Biochemist: The target is a SnoaL-like domain-containing protein from Mycobacteriaceae.

Target sequence: MSSVADTVRRYVQLLGSGSADELTALFTHDATVEDPVGSGVRRGHDAIRELYRRIEKQDRAVELLSLHVNGAEAAFLARLTVITDGARISIDGIDVMAFDEHARITSMRAFWSPPG

Starting nanobody, numbered sequentially: QVQLVESGGGVVQTGDSLMLSCTVSGHNISDHSMGWFRQTPRKQREFVAAIWSLFDAKIYGNSVKGRFTVSRDNAKNMVYLRMNSLKPEDTAVYFCAVRESKGRNLDNPDKYDYWGQGTQVTVSS

Predicted complex (target, then binder):
């Protein structure tokens, strides 16, 4: 059985190189994502998949910088680098996740500053 | 031939809500960052709100955060600005804009490539 830490590492791996479908499959069907916090809540697989479809199109890399797990919750710092239009865009985000008993993500709140 | 046409402006009273629409032709809005700006006679163009194409993340100017909501309908190729709890200082010509680049500085009007003609919003006391 996968641990919470294993799911976080899988999420980071898929964020860097996976498809929207693979990322969405890590979430429970009623899961919520707020990414970034303040941008509105996405509920359920259809809304969550829409977010990751934007990421899967990009030439990108992701690095897990730190991870902390307490029970069925985790907080981690990840660096997403996207190369677009010949420019490199880096976002360091702190993600807070909750999990069910099968280590599937039930909620995610991401903290980072959009550019501007 | 990118064209942006704002609509929904008008005269309202303090505390009212209003929704502006921006119809975009010549570009697919789902792939581009979109912004709303406003202009008063005595000030430079002020950033109101934006949607960053990369994450579909929504960004708001400090004076409107908590009161305004930006959104889009990709099927209709339209962008919206819902304005709640309007104040007289929200009186301005409101412009929507689209940019080609996916980069930073979504609050900088110089980064936007195409602009609408604007729609007037007047909030009376």

Structural biologist: The structures are computed, and every effect on binding comes from a calculated interface score rather than an experiment.

Biochemist: What does changing the binder's phenylalanine 55 to threonine do, in CDR2?

Structural biologist: It is predicted to be neutral, so the starting sequence remains the working design. Phe55 lies against the target's Ile55, Leu80, Ile91 and Trp112, whereas the small, polar threonine reaches only Trp112. The contacts don't explain why losing so much hydrophobic packing goes unpenalized.

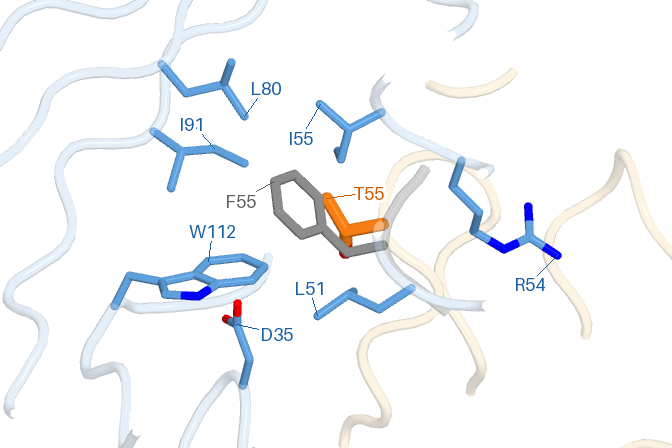
Phenylalanine 55 (old side chain, gray) to threonine (new, orange), with target residues in blue, including Ile55, Leu80, Ile91 and Trp112. Here and below, any dashes link polar atoms that lie close in one sampled model; the text follows the consensus of the predictions, so the two can differ.

Biochemist: And asparagine 105 to glycine, in CDR3?

Structural biologist: That is predicted to boost binding, and Gly105 enters the working design. Asn105 only grazes target Pro115 and Gly116; glycine grazes just Gly116, and the binder's Phe55 loses target Ile91. With no contact gained, I would infer that glycine's backbone freedom helps the loop settle.

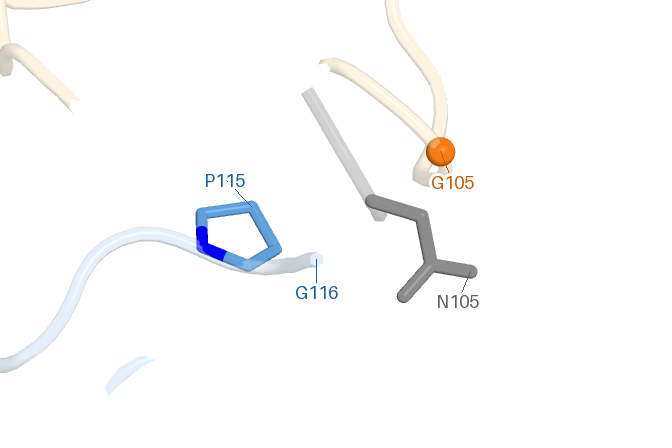
Asparagine 105 to glycine, with target Pro115 and Gly116.

Biochemist: How does tryptophan 52 to phenylalanine fare, in CDR2?

Structural biologist: It underperforms badly in silico and is dropped. Trp52 rests against target Ile91, Trp112 and Pro115, while the variant cannot be placed reliably on the target. Perhaps a single ring is too small to span that hydrophobic surface.

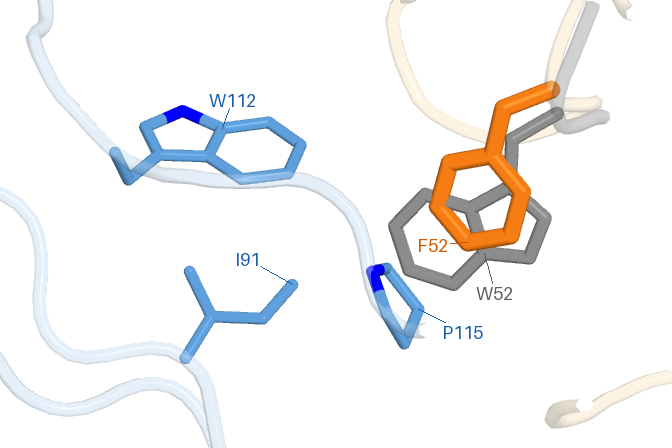
Tryptophan 52 to phenylalanine, laid onto the earlier design's pose, with target Ile91, Trp112 and Pro115.

Biochemist: What about isoleucine 59 to leucine, also in CDR2?

Structural biologist: Leucine is superior by the score and is carried forward. Both isomers contact target Pro114, but elsewhere the binder's Leu54 now meets target Arg54, and its Ser101 hydrogen-bonds to target Asp85. Moving the side chain's branch point may subtly reseat the nanobody.

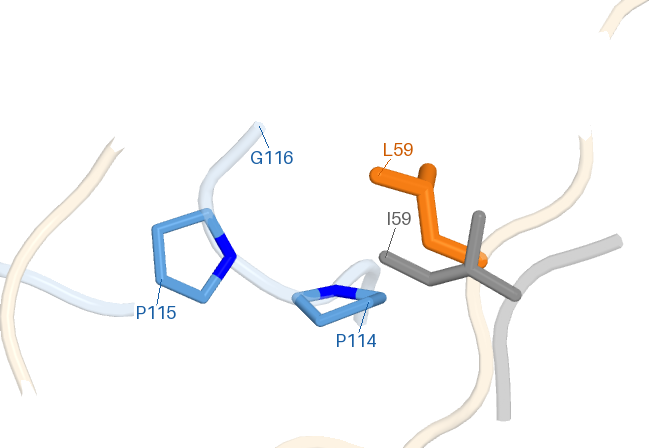
Isoleucine 59 to leucine, with target Pro114, Pro115 and Gly116.

Biochemist: In CDR1, what comes of serine 30 to aspartate?

Structural biologist: Predicted binding is essentially unchanged, so serine stays. Ser30 merely brushes target Arg54, while Asp30 hydrogen-bonds to it through the backbone without forming a salt bridge. The binder's Lys58 gains a hydrogen bond to the backbone of target Gly38, but the two contacts that arrived with Leu59 vanish. Gains and losses may cancel.

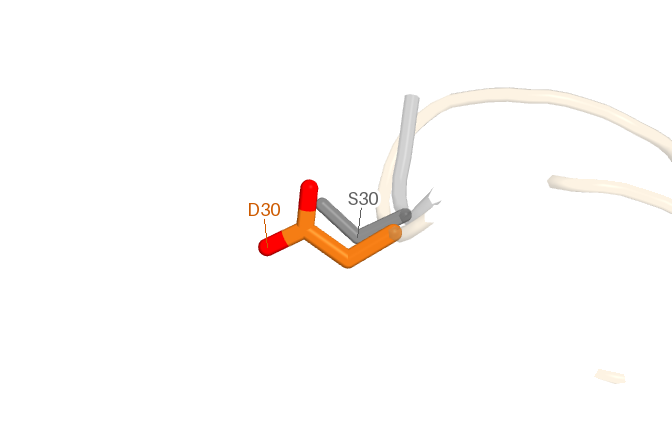
Serine 30 to aspartate, with no target residue close enough to be drawn.

Biochemist: And lysine 102 to serine, in CDR3?

Structural biologist: This is predicted to be neutral and is not kept. Serine still sits against target Thr84 but loses lysine's backbone hydrogen bond to Asp85. Possibly in compensation, the binder's Asp31 forms a salt bridge with target Lys57, and its Arg104 reaches target Ile89.

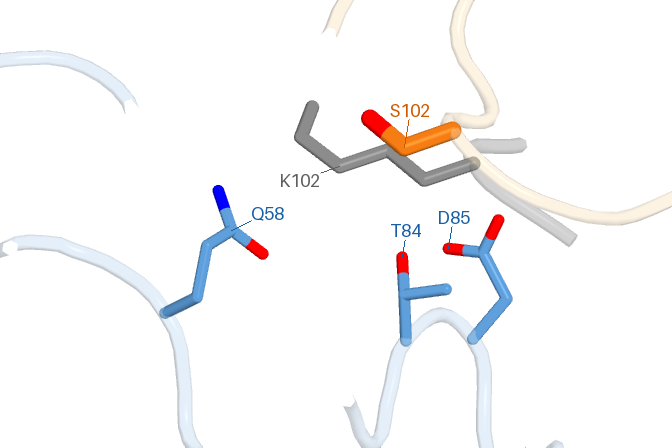
Lysine 102 to serine, with target Gln58, Thr84 and Asp85.

Biochemist: What happens with alanine 57 to aspartate, in CDR2?

Structural biologist: It is predicted to be strongly deleterious, so alanine remains. Ala57 tucks against target Pro36, Trp112 and Pro114, and the variant has no dependable modelled pose. A larger, charged group would probably be crowded among those rings and poorly solvated.

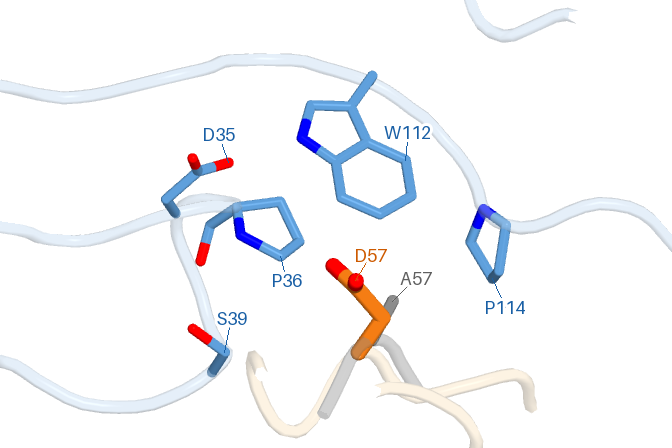
Alanine 57 to aspartate, laid onto the earlier design's pose, with target Asp35, Pro36, Trp112 and Pro114.

Biochemist: How about leucine 106 to isoleucine, in CDR3?

Structural biologist: Isoleucine is inferior by the score and is set aside. Leu106 only skims target Pro114, Pro115 and Gly116, and isoleucine actually makes fuller contact with Pro114. However, the binder's Leu54 loses target Arg54, and its Ser101 loses target Asp85. Branching beside the backbone may shift the loop.

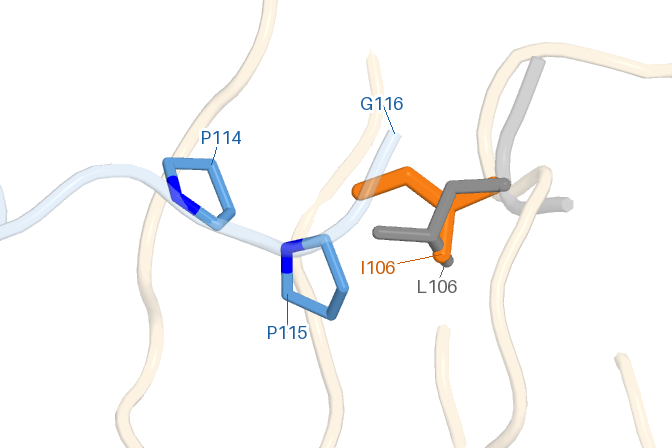
Leucine 106 to isoleucine, with target Pro114, Pro115 and Gly116.

Biochemist: And leucine 106 to alanine?

Structural biologist: That is predicted to diminish binding sharply, so Leu106 stays. No trustworthy pose emerges, which leucine's light contacts with the target hardly explain. Taken with the isoleucine result, it suggests that leucine's size and shape both help support CDR3.

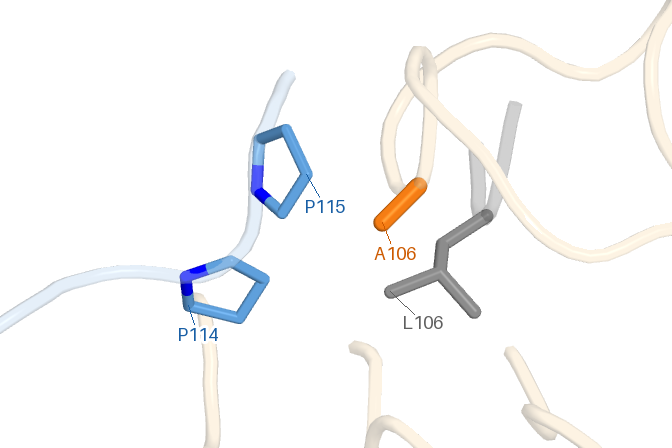
Leucine 106 to alanine, with target Pro114 and Pro115.

Biochemist: What does aspartate 56 to asparagine do, in CDR2?

Structural biologist: It underperforms in silico and is discarded. Asp56 forms salt bridges with target Arg42 and Arg54, whereas the uncharged asparagine hydrogen-bonds to the backbone of Ser39. The binder's Ser30 and Leu106 gain contacts, while its Leu54 and Ser101 lose some. The likeliest cause is the missing negative charge beside two arginines.

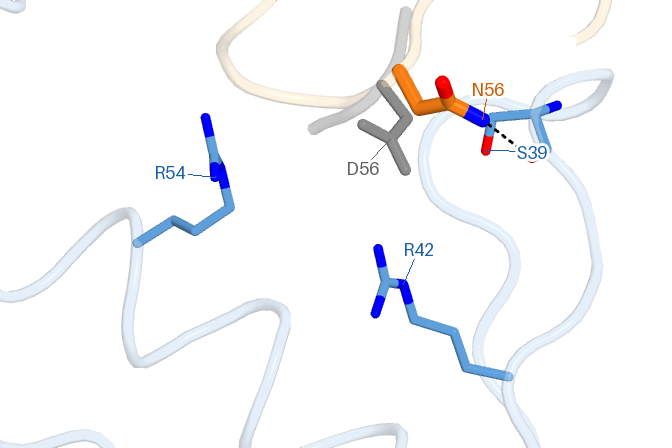
Aspartate 56 to asparagine, with target Ser39, Arg42 and Arg54.

Biochemist: What of phenylalanine 55 to leucine?

Structural biologist: The substitution is predicted to be deleterious, and phenylalanine is retained. In this working design the ring touches target Asp35, Leu51, Ile55, Leu80 and Trp112; leucine keeps only Ile55 and Trp112. Outlying contacts also shift, including the loss of the binder's Ser101 bond to target Asp85. Size alone cannot explain the result, since the smaller threonine is tolerated in the starting sequence. The surrounding design may matter.

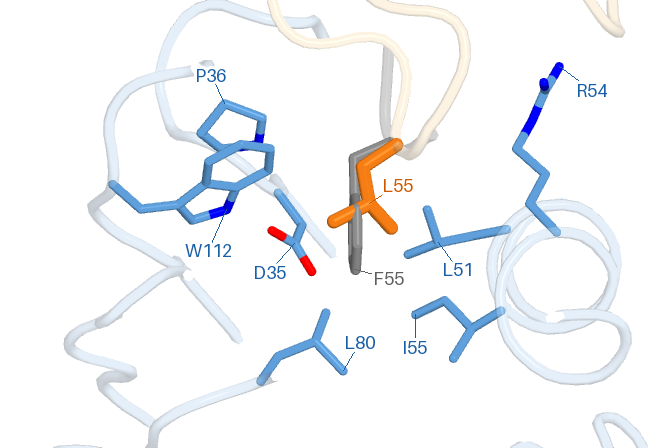
Phenylalanine 55 to leucine, with target Asp35, Leu51, Ile55, Leu80 and Trp112.

Biochemist: And lysine 58 to tyrosine, in CDR2?

Structural biologist: Tyrosine outperforms lysine in silico and joins the working design. Lys58 hardly reaches target Gly38, Ser39 and Pro114, whereas Tyr58 lies against Ser39 and hydrogen-bonds to it through its own backbone. A broad ring plausibly suits this loop better than a flexible, charged chain. Around target Arg54, the binder's Ser30 gains a backbone hydrogen bond, its Leu54 loses contact, and its Asp56 trades a salt bridge for packing.

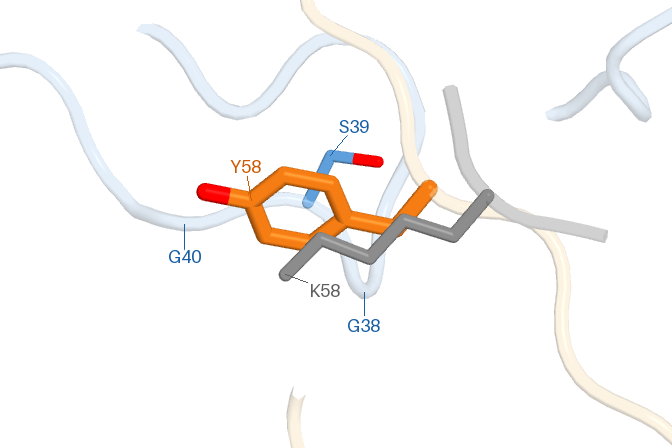
Lysine 58 to tyrosine, with target Gly38, Ser39 and Gly40.

Biochemist: What follows from tyrosine 58 to alanine?

Structural biologist: It is predicted to diminish binding, so Tyr58 stays. Alanine loses both interactions with target Ser39 and just brushes Pro114. The binder's Asp56 recovers its salt bridge with target Arg54, but its Ser30 and Leu59 lose contacts. Since neither alanine nor lysine makes the backbone bond to Ser39, the ring may help position the main chain.

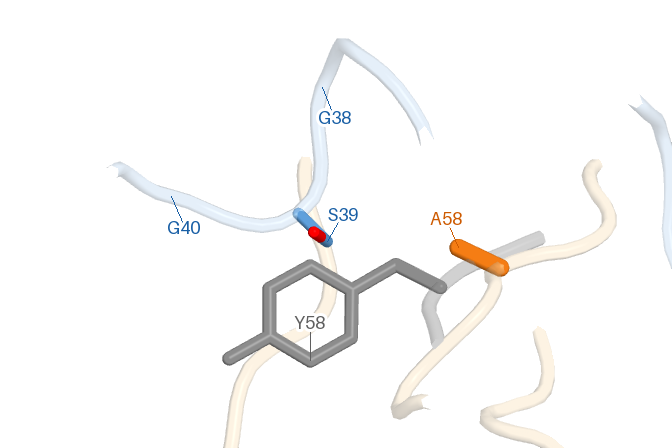
Tyrosine 58 to alanine, with target Gly38, Ser39 and Gly40.

Biochemist: How does aspartate 107 to leucine compare, in CDR3?

Structural biologist: The two are about level by the score, and aspartate remains. Either one rests against target Gly116. The binder's Gly105 and Leu106 gain backbone hydrogen bonds with Gly116, while Leu106 loses its packing against target Pro115. The charge at 107 appears dispensable.

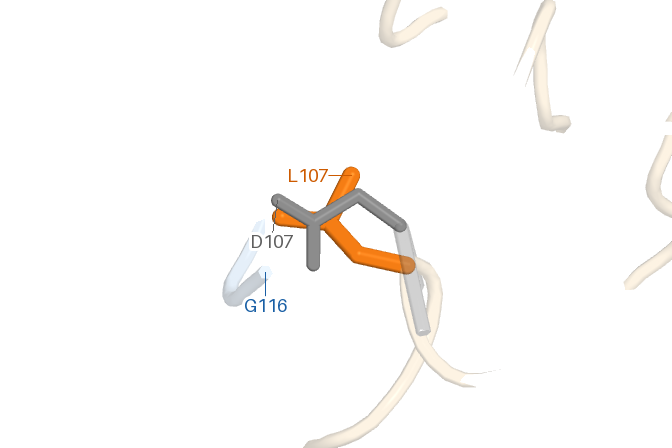
Aspartate 107 to leucine, with target Gly116.

Biochemist: What does serine 30 to aspartate do in the present working design?

Structural biologist: Here it is predicted to be beneficial, and Asp30 is adopted. It keeps serine's backbone hydrogen bond to target Arg54 and adds a salt bridge, with no other contacts changing. Tyr58 is the only sequence difference from the earlier, neutral trial. With Tyr58, the binder's Asp56 no longer forms a salt bridge with Arg54, which may leave that arginine available to another acid.

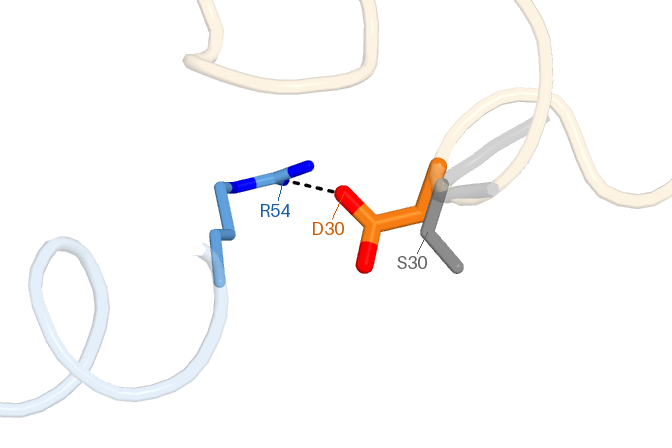
Serine 30 to aspartate, with target Arg54.

Biochemist: And glycine 105 to asparagine, restoring the starting residue?

Structural biologist: It is far inferior by the score, so glycine stays. By this stage Gly105 makes a backbone-to-backbone hydrogen bond with target Pro115, which asparagine only grazes. The binder's Leu106 also loses its backbone bond to Pro115 and its contact with Pro114, and its Ser101 loses target Asp85. Gains at the binder's Phe55, Asp56 and Arg104 do not make up for this. Glycine probably permits a loop shape that brings the two backbones together.

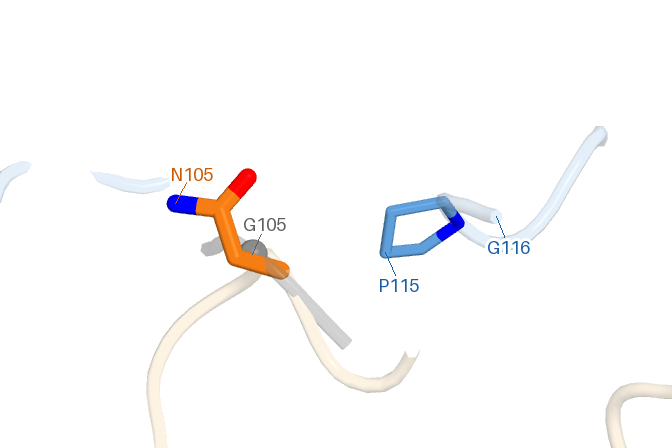
Glycine 105 to asparagine, with target Pro115 and Gly116.

Biochemist: What about lysine 102 to histidine?

Structural biologist: It is predicted to be neutral, and lysine is kept. Histidine preserves the backbone hydrogen bond to target Asp85 and adds contact with Thr84. The binder's Leu54 also reaches Thr84, but its Ser101 loses the bond to Asp85. As with serine, the side chain at 102 seems to matter little.

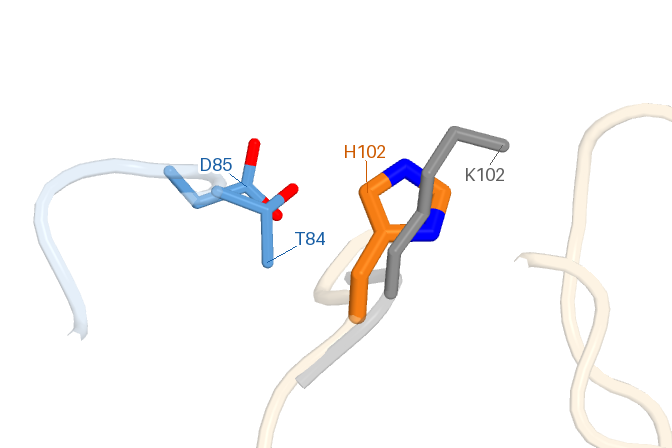
Lysine 102 to histidine, with target Thr84 and Asp85.

Biochemist: Which design comes out best overall?

Structural biologist: The one combining asparagine 105 to glycine, isoleucine 59 to leucine, lysine 58 to tyrosine and serine 30 to aspartate. It far outperforms the starting nanobody in silico, and its interface is confidently predicted.

Its sequence is: QVQLVESGGGVVQTGDSLMLSCTVSGHNIDDHSMGWFRQTPRKQREFVAAIWSLFDAYLYGNSVKGRFTVSRDNAKNMVYLRMNSLKPEDTAVYFCAVRESKGRGLDNPDKYDYWGQGTQVTVSS

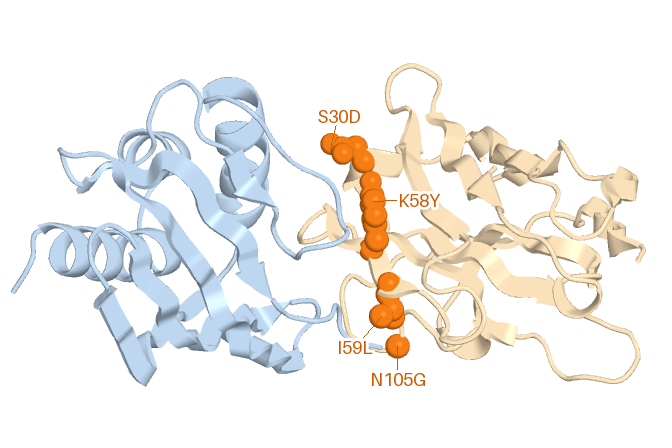
The whole final complex, with the target pale blue, the binder pale orange and the side chains that differ from the start as orange spheres.

Biochemist: So what does this target want from a binder?

Structural biologist: The predictions favor a largely hydrophobic CDR2 centered on target Trp112. That means a large tryptophan at binder position 52, a small, uncharged alanine at 57, tyrosine at 58 against target Ser39, and leucine at 59 against target Pro114. Phenylalanine is preferred to leucine at 55, though the threonine result leaves that requirement uncertain.

They also favor acids facing the target's arginines: Asp56 for Arg42 and, with Tyr58 present, Asp30 for Arg54. In CDR3, glycine at 105 and leucine at 106 let the modelled backbone pair with target Pro115, while positions 102 and 107 look tolerant. The changes they disfavor are shrinking the binder's Trp52 or Tyr58, putting aspartate at 57, neutralizing Asp56, restoring asparagine at 105, and replacing Leu106 with a shorter or differently branched side chain.